Scientist: The target is an ABM domain-containing protein from Gammaproteobacteria: MIIVHGTFPIRSEVRDDAISLMREMVMASRSEHGCVSYEFYVGLTDPNTLLLFQEWESVEALQGHYETDHMEDFLKALPEVLDGEISTRRYEVCSSQDDELDEEDDLMAPPSTPERKDRIIH

The starting nanobody, numbered sequentially along its chain, is: QVQLQESGGGLEQPGGSLRLSCATSGVSLRILAEGWYRQAPGKQRELVATFFSDGTTLYADFVEGRFTISRDNAKNTVYLQMNGLRPEDTAVYYCHAIVLDLEEPALLAYWGQGTQVTVSS

A model of the two together, with the target as the first chain:
Amino acid sequence: MIIVHGTFPIRSEVRDDAISLMREMVMASRSEHGCVSYEFYVGLTDPNTLLLFQEWESVEALQGHYETDHMEDFLKALPEVLDGEISTRRYEVCSSQDDELDEEDDLMAPPSTPERKDRIIH
Amino acid sequence: QVQLQESGGGLEQPGGSLRLSCATSGVSLRILAEGWYRQAPGKQRELVATFFSDGTTLYADFVEGRFTISRDNAKNTVYLQMNGLRPEDTAVYYCHAIVLDLEEPALLAYWGQGTQVTVSS
Repeated sequence: MIIVHGTFPIRSEVRDDAISLMREMVMASRSEHGCVSYEFYVGLTDPNTLLLFQEWESVEALQGHYETDHMEDFLKALPEVLDGEISTRRYEVCSSQDDELDEEDDLMAPPSTPERKDRIIH
Repeated sequence: QVQLQESGGGLEQPGGSLRLSCATSGVSLRILAEGWYRQAPGKQRELVATFFSDGTTLYADFVEGRFTISRDNAKNTVYLQMNGLRPEDTAVYYCHAIVLDLEEPALLAYWGQGTQVTVSS
């Protein structure tokens, strides 16, 4: 699983347009094959810096995301709303199943077995 | 990592011309968009022009056909040809790039340090 987050500083004068752009990107991206989650969040101490948080099943799914028509539409609109550098980090989450092959024969991967390495979240 | 190096700013008279240059370096990056923003004293930064990787361009309305953005792929350099300069064009001009990291796919954006353009009245 691939986790990507990045910060998007936006111009305050076009904040409503930027939010509309981001909302459409969220809706289109969530429909993609291999998209686990995709959302923009508003910063509490800087409401003009948006955090994009995204989770993808594979690197191939993420590569496909950058080739979609809605990505091209997003990139064409982005210069009019962007007000600084986009800072992005990518994490590859290793499954605990590979490390747990020695565990019990009831090795099911229940949804409640969140193997999160500190590379992400909170 | 990407570095943007700007040049070509300076002092000019109204109706004059300047050509801004921005050289981009970065070995494993796909450049998706490159362009120019400007910031005048007391104002927020605003888009001037963008050159997209498919060869299409975007200009702000205030450009009014006076500026032309172009790219020399051999030099990895984008140019802003600024003609018909007005005192209102006085600002710091920032080169900007939106890129895709090919090795670790991620969208990134970088800014130059800026070059001063001054149009005397």

Colleague: Every structure and effect on binding here comes from computation, not from experiment.

Scientist: The binder's L108, in CDR3, rests against T88 on a target strand. Any binding benefit from L108I?

Colleague: None. It's predicted to be a large liability, and no reliable bound pose emerges. Isoleucine matches leucine in size but branches closer to the backbone, which this stretch of CDR3 may not accommodate.

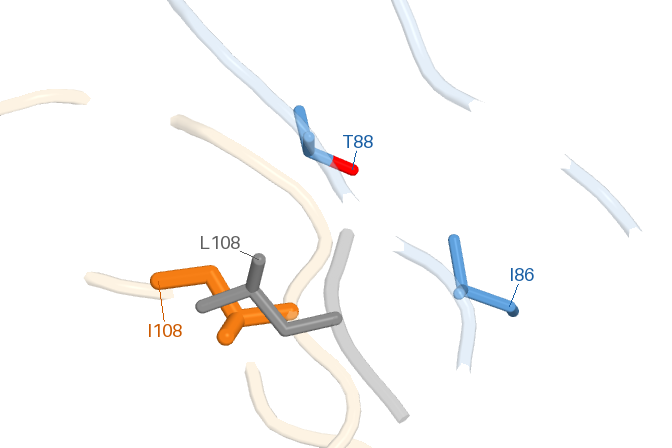
L108I near the target's I86 and T88, with the old side chain gray, the new one orange and target residues blue. Dashes in these pictures mark polar contacts in a single prediction; a bond that most other predictions lack is treated as absent in the text.

Scientist: Next door, the binder's L107 touches the target's F8, and its backbone hydrogen-bonds to the target's Y66 and T88. If the starting design acquires L107V, which way would binding move?

Colleague: Most likely far downward, as the model can't place the binder with confidence. This particular design may depend on leucine's longer reach, but without a pose that's a guess.

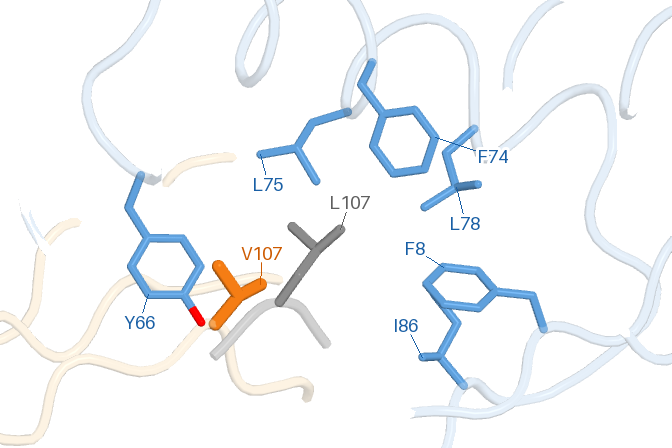
L107V among the target's F8, Y66, L75 and I86.

Scientist: Is the binder improved by L58I together with L107F? Its L58, in CDR2, lies against the target's E80, and its L107 against the target's F8.

Colleague: It appears not. Predicted binding worsens sharply, with no trustworthy pose. One change adds branching near the backbone and the other adds a ring, and this variant can't separate their effects.

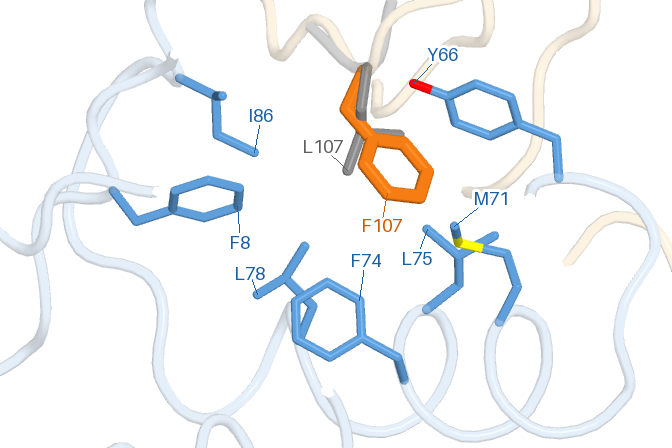
L107F near the target's F8, Y66, F74 and L75.

Scientist: The binder's F52, also in CDR2, covers K76 and P79 on a target helix. Would you keep the F52I variant or drop it?

Colleague: Drop it. Modelled binding suffers badly, and the complex becomes uncertain. A flat ring suits proline and the hydrocarbon stem of lysine, and isoleucine probably can't cover both.

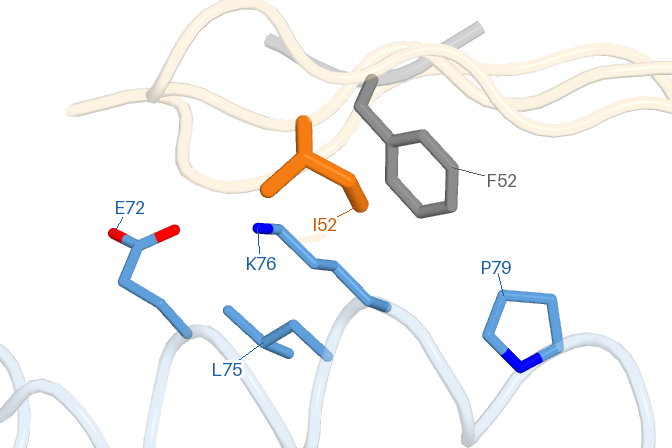
F52I beside the target's E72, L75, K76 and P79.

Scientist: In CDR1, the binder's L32 meets the target's L75. Any benefit from L32P, paired with L107W at the binder position that touches the target's F8?

Colleague: None. The pair is a major predicted liability and yields no dependable pose. Proline could distort CDR1, or tryptophan could be too bulky for its site. Either or both might be responsible.

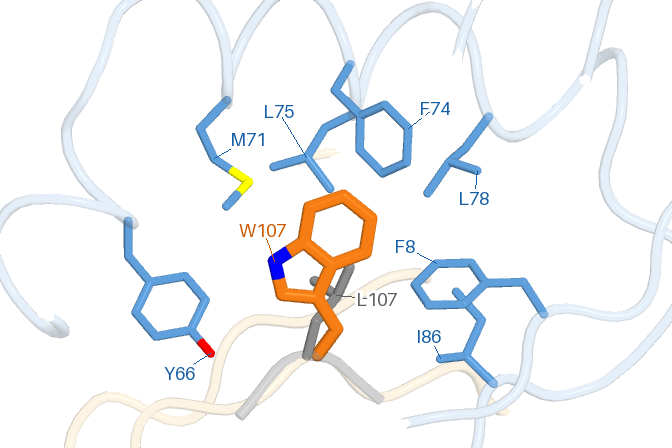
L107W near the target's F8, Y66, M71 and L75.

Scientist: Suppose the binder takes L32F alone, at that same contact with the target's L75. Where would binding go?

Colleague: Upward, by the prediction, so this becomes the working design. The binder's F32 keeps the target's L75 and also reaches its E72 and K76. The ring probably covers more of the helix face than leucine can. In CDR3, the binder's L100 now meets the target's L75, and its L107 meets the target's I86.

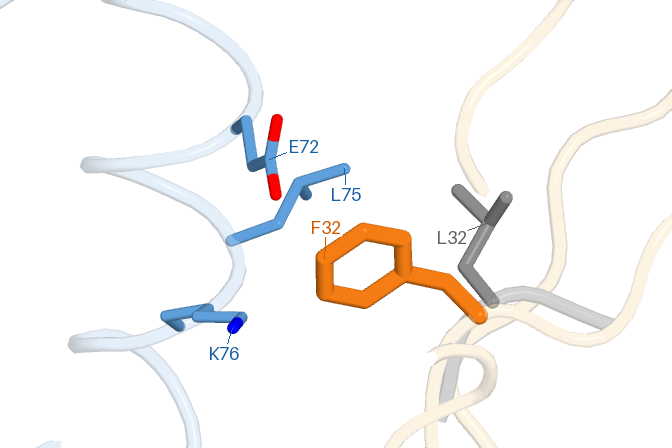
L32F against the target's E72, L75 and K76.

Scientist: Is the working design improved by I98V? The binder's I98, in CDR3, sits on the target's L78 and P79.

Colleague: It appears not; computed binding falls steeply. Valine holds no lasting contact, and the binder shifts. Some new contacts form, but the binder's F32 leaves the target's K76, and its framework Y37 and Q44 lose hydrogen bonds to the target's P79 and S12. Isoleucine's extra carbon seems to help seat the whole interface.

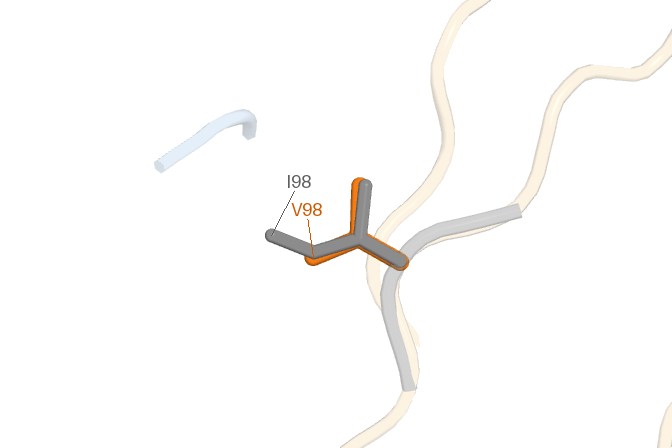
I98V, with the old binder laid onto the new pose and no target residue close enough to draw.

Scientist: In the working design, the binder's L108 only grazes the target's I86 and T88. Keep an L108F variant or drop it?

Colleague: Keep it. Predicted binding improves, and it's the new working design. F108 itself still only grazes those residues, while the binder's H96 gains contact with the target's P79. Direct contacts don't explain the gain, so the ring may act by settling CDR3.

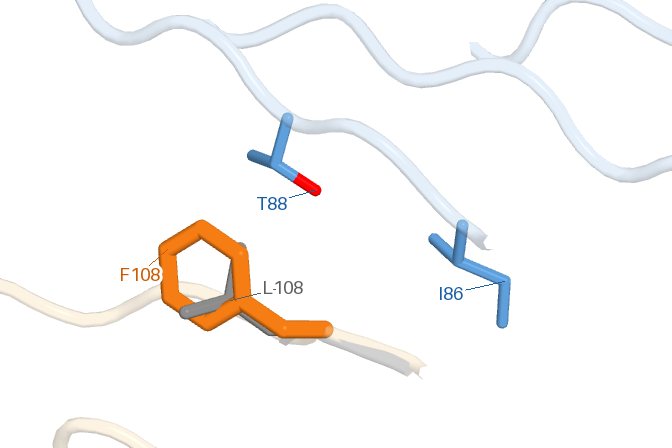
L108F near the target's I86 and T88.

Scientist: Any benefit from T56Q with A109Y? The binder's T56, in CDR2, brushes the target's K76. Its A109, in CDR3, touches the target's E85 and I86 and shares a backbone hydrogen bond with the latter.

Colleague: None; the pair is predicted to weaken binding. Q56 stays marginal. Y109 additionally reaches the target's L82 but loses the backbone bond, and the binder's I98 leaves the target's L78. Bulk may push CDR3 off the strand, though tyrosine's effect isn't isolated.

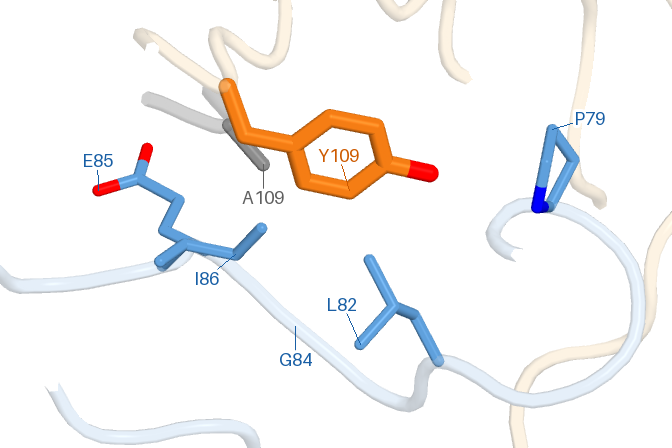
A109Y near the target's L82, G84, E85 and I86.

Scientist: The binder's F108 has only that light touch on the target's I86 and T88. With F108I, which direction would binding move?

Colleague: Far downward, most likely. I108 makes no stable contact, the binder's L107 loses its backbone bond to the target's T88, and its H96 leaves the target's P79. Isoleucine has now fared badly here in different backgrounds, suggesting that its branching disturbs the neighbouring backbone.

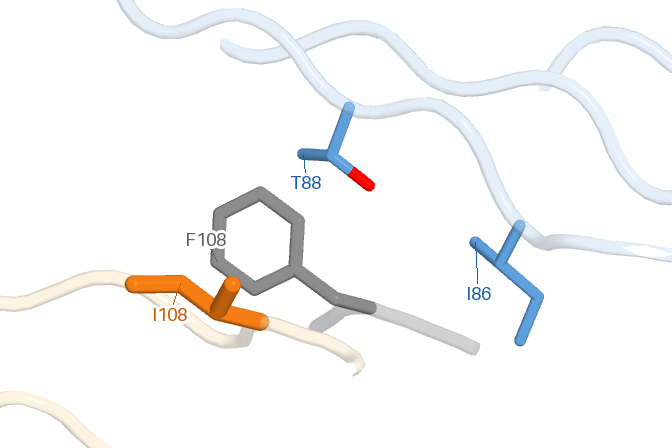
F108I near the target's I86 and T88.

Scientist: Is the binder improved by D54L plus E103R? Its D54, in CDR2, forms a salt bridge with the target's K76 but sits near the like-charged E72. The backbone of its E103, in CDR3, hydrogen-bonds to the target's Q63.

Colleague: It appears not. Predicted binding is much worse, with no credible pose. Leucine would remove the repulsion but also the salt bridge, while arginine reverses a CDR3 charge. I can't assign the loss to either.

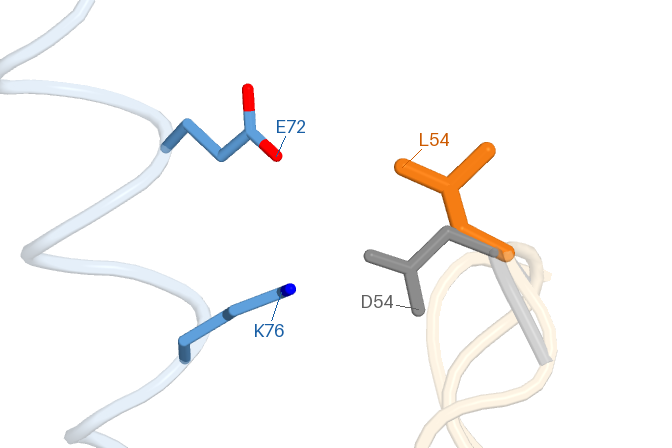
D54L near the target's E72 and K76, with the variant laid onto the earlier design's pose.

Scientist: In CDR3, the binder's A106 touches the target's T88, and its F108 skims the target's I86 and T88. Keep or drop a variant with A106L and F108Y?

Colleague: Keep it; modelled binding improves, making this the working design. L106 reaches the target's V4, R89 and R90, while Y108 remains peripheral. The binder's E104 gains a backbone bond to the target's R90, its E103 loses the bond to the target's Q63, and its H96 moves from the target's P79 to L82. Leucine covering more strand surface is a plausible reason, but tyrosine may contribute.

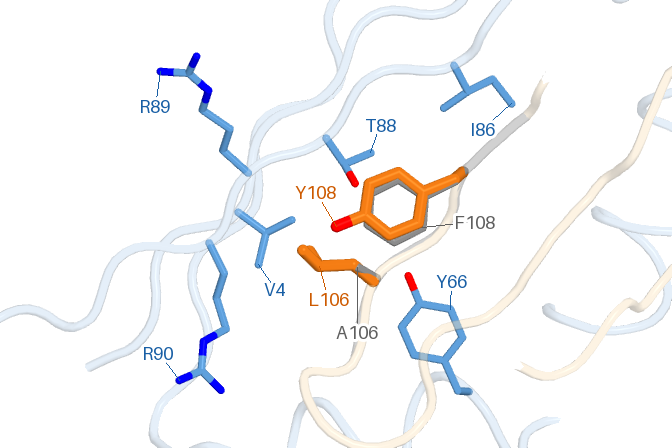
A106L and F108Y near the target's V4, I86, T88, R89 and R90.

Scientist: The binder's L107 now nestles among the target's F8, Y66, L75 and I86, with backbone bonds to Y66 and T88. Any benefit from L107F alone?

Colleague: No predicted benefit, no harm, so leucine stays. Phenylalanine keeps the same partners and bonds, though the binder's L100 loses the target's Y66. A ring apparently fits here. The earlier loss with L58I may therefore reflect that other change or the weaker background.

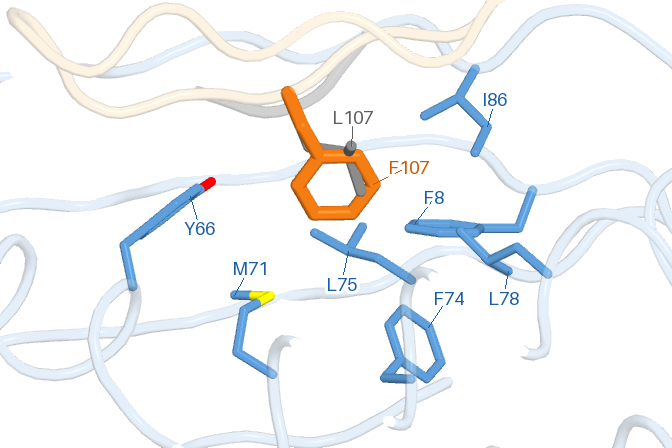
L107F among the target's F8, Y66, L75 and I86.

Scientist: The binder's A109 still lies on the target's E85 and I86, backbone bonded to I86. If it becomes leucine, A109L, where does binding go?

Colleague: Steeply down, in the prediction. L109 touches only the target's I86, and the backbone bond goes, as it does with tyrosine. In the framework, the binder's R45 loses its bonds to the target's R11 and D83, and its Q44 leaves the target's E13. A small side chain probably lets the backbones approach closely enough to pair.

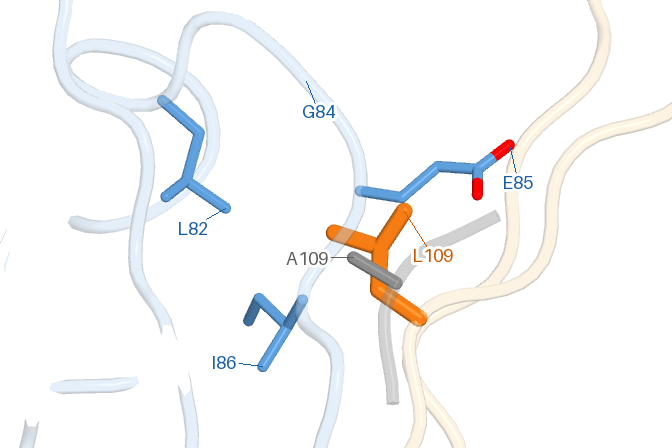
A109L near the target's L82, G84, E85 and I86.

Scientist: Is the binder improved by L100F with E103D? Its L100 spans the target's Y66 and L75, and its E103 now just brushes the target's Q63.

Colleague: It appears not; predicted binding worsens. F100 keeps only the target's Y66, and D103 has no persistent contact. The binder's E104 also loses a salt bridge to the target's R90, and its L107 leaves the target's I86. Either change could be rearranging the loop.

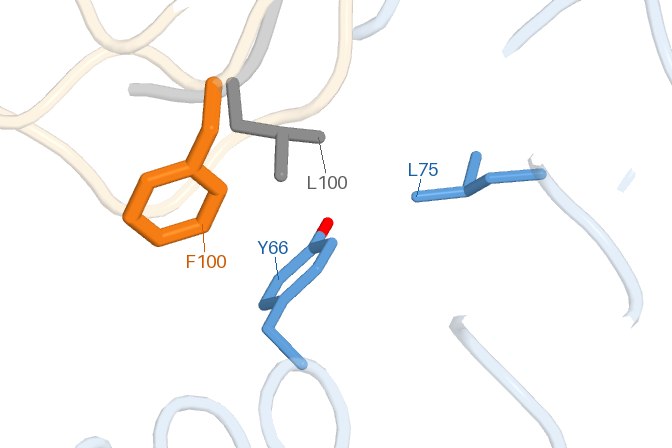
L100F beside the target's Y66 and L75.

Scientist: Keep or drop L102V with L107V? The binder's L102, in CDR3, lightly touches the target's Q63 and Y66, and its L107 fills the site by the target's F8.

Colleague: Either way; predicted binding hardly shifts, so the working design stands. V102 loses its faint contact, and V107 gives up the side-chain packing but retains the backbone bonds to the target's Y66 and T88. L107V is very costly in the starting design, so perhaps the improved interface, or V102, now compensates.

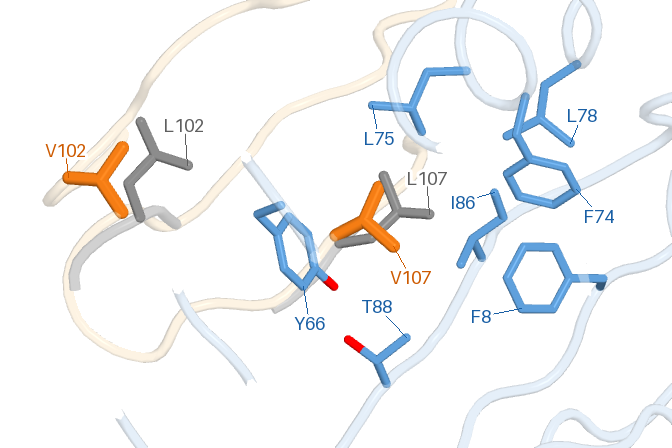
L107V and L102V, with the target's F8, Y66, L75, I86 and T88.

Scientist: Which design is best overall?

Colleague: The one carrying L32F, A106L and L108Y. It has a confidently modelled interface and is predicted to bind far better than the start: QVQLQESGGGLEQPGGSLRLSCATSGVSLRIFAEGWYRQAPGKQRELVATFFSDGTTLYADFVEGRFTISRDNAKNTVYLQMNGLRPEDTAVYYCHAIVLDLEEPLLYAYWGQGTQVTVSS

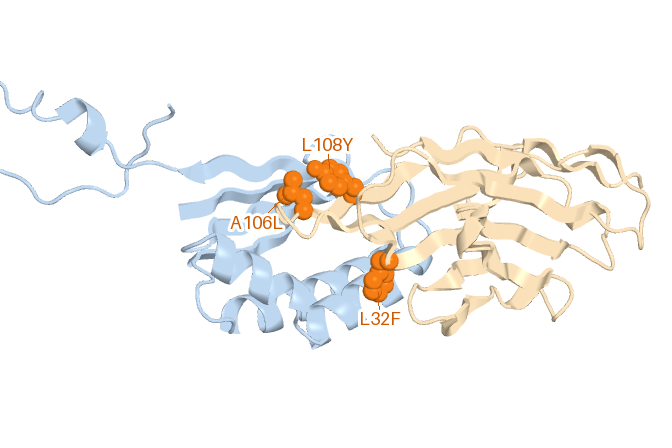
The whole final complex, with the target pale blue, the binder pale orange and side chains that differ from the start as orange spheres.

Scientist: What does this target want from a binder?

Colleague: The predictions favor broad hydrophobic cover of the target's helix from E72 to P79, supplied by phenylalanines at binder positions 32 and 52 and isoleucine at 98. Shrinking 52 or 98 is costly.

Along the target's strand from I86 to R90, they favor backbone hydrogen bonds from binder positions 104, 107 and 109. That goes with a small alanine at 109, an aromatic at 108 and probably leucine at 106. Avoid bulk at 109 and isoleucine at 108, even though 108 makes little contact. Leucine is the safest choice at 107, where phenylalanine and valine are tolerated only in the improved background.

The favored design also keeps salt bridges from the binder's R45, D54 and E104 to the target's D83, K76 and R90, respectively, though no variant isolates their value. Throughout, added bulk looks useful where it covers more target surface without disturbing the backbone bonds.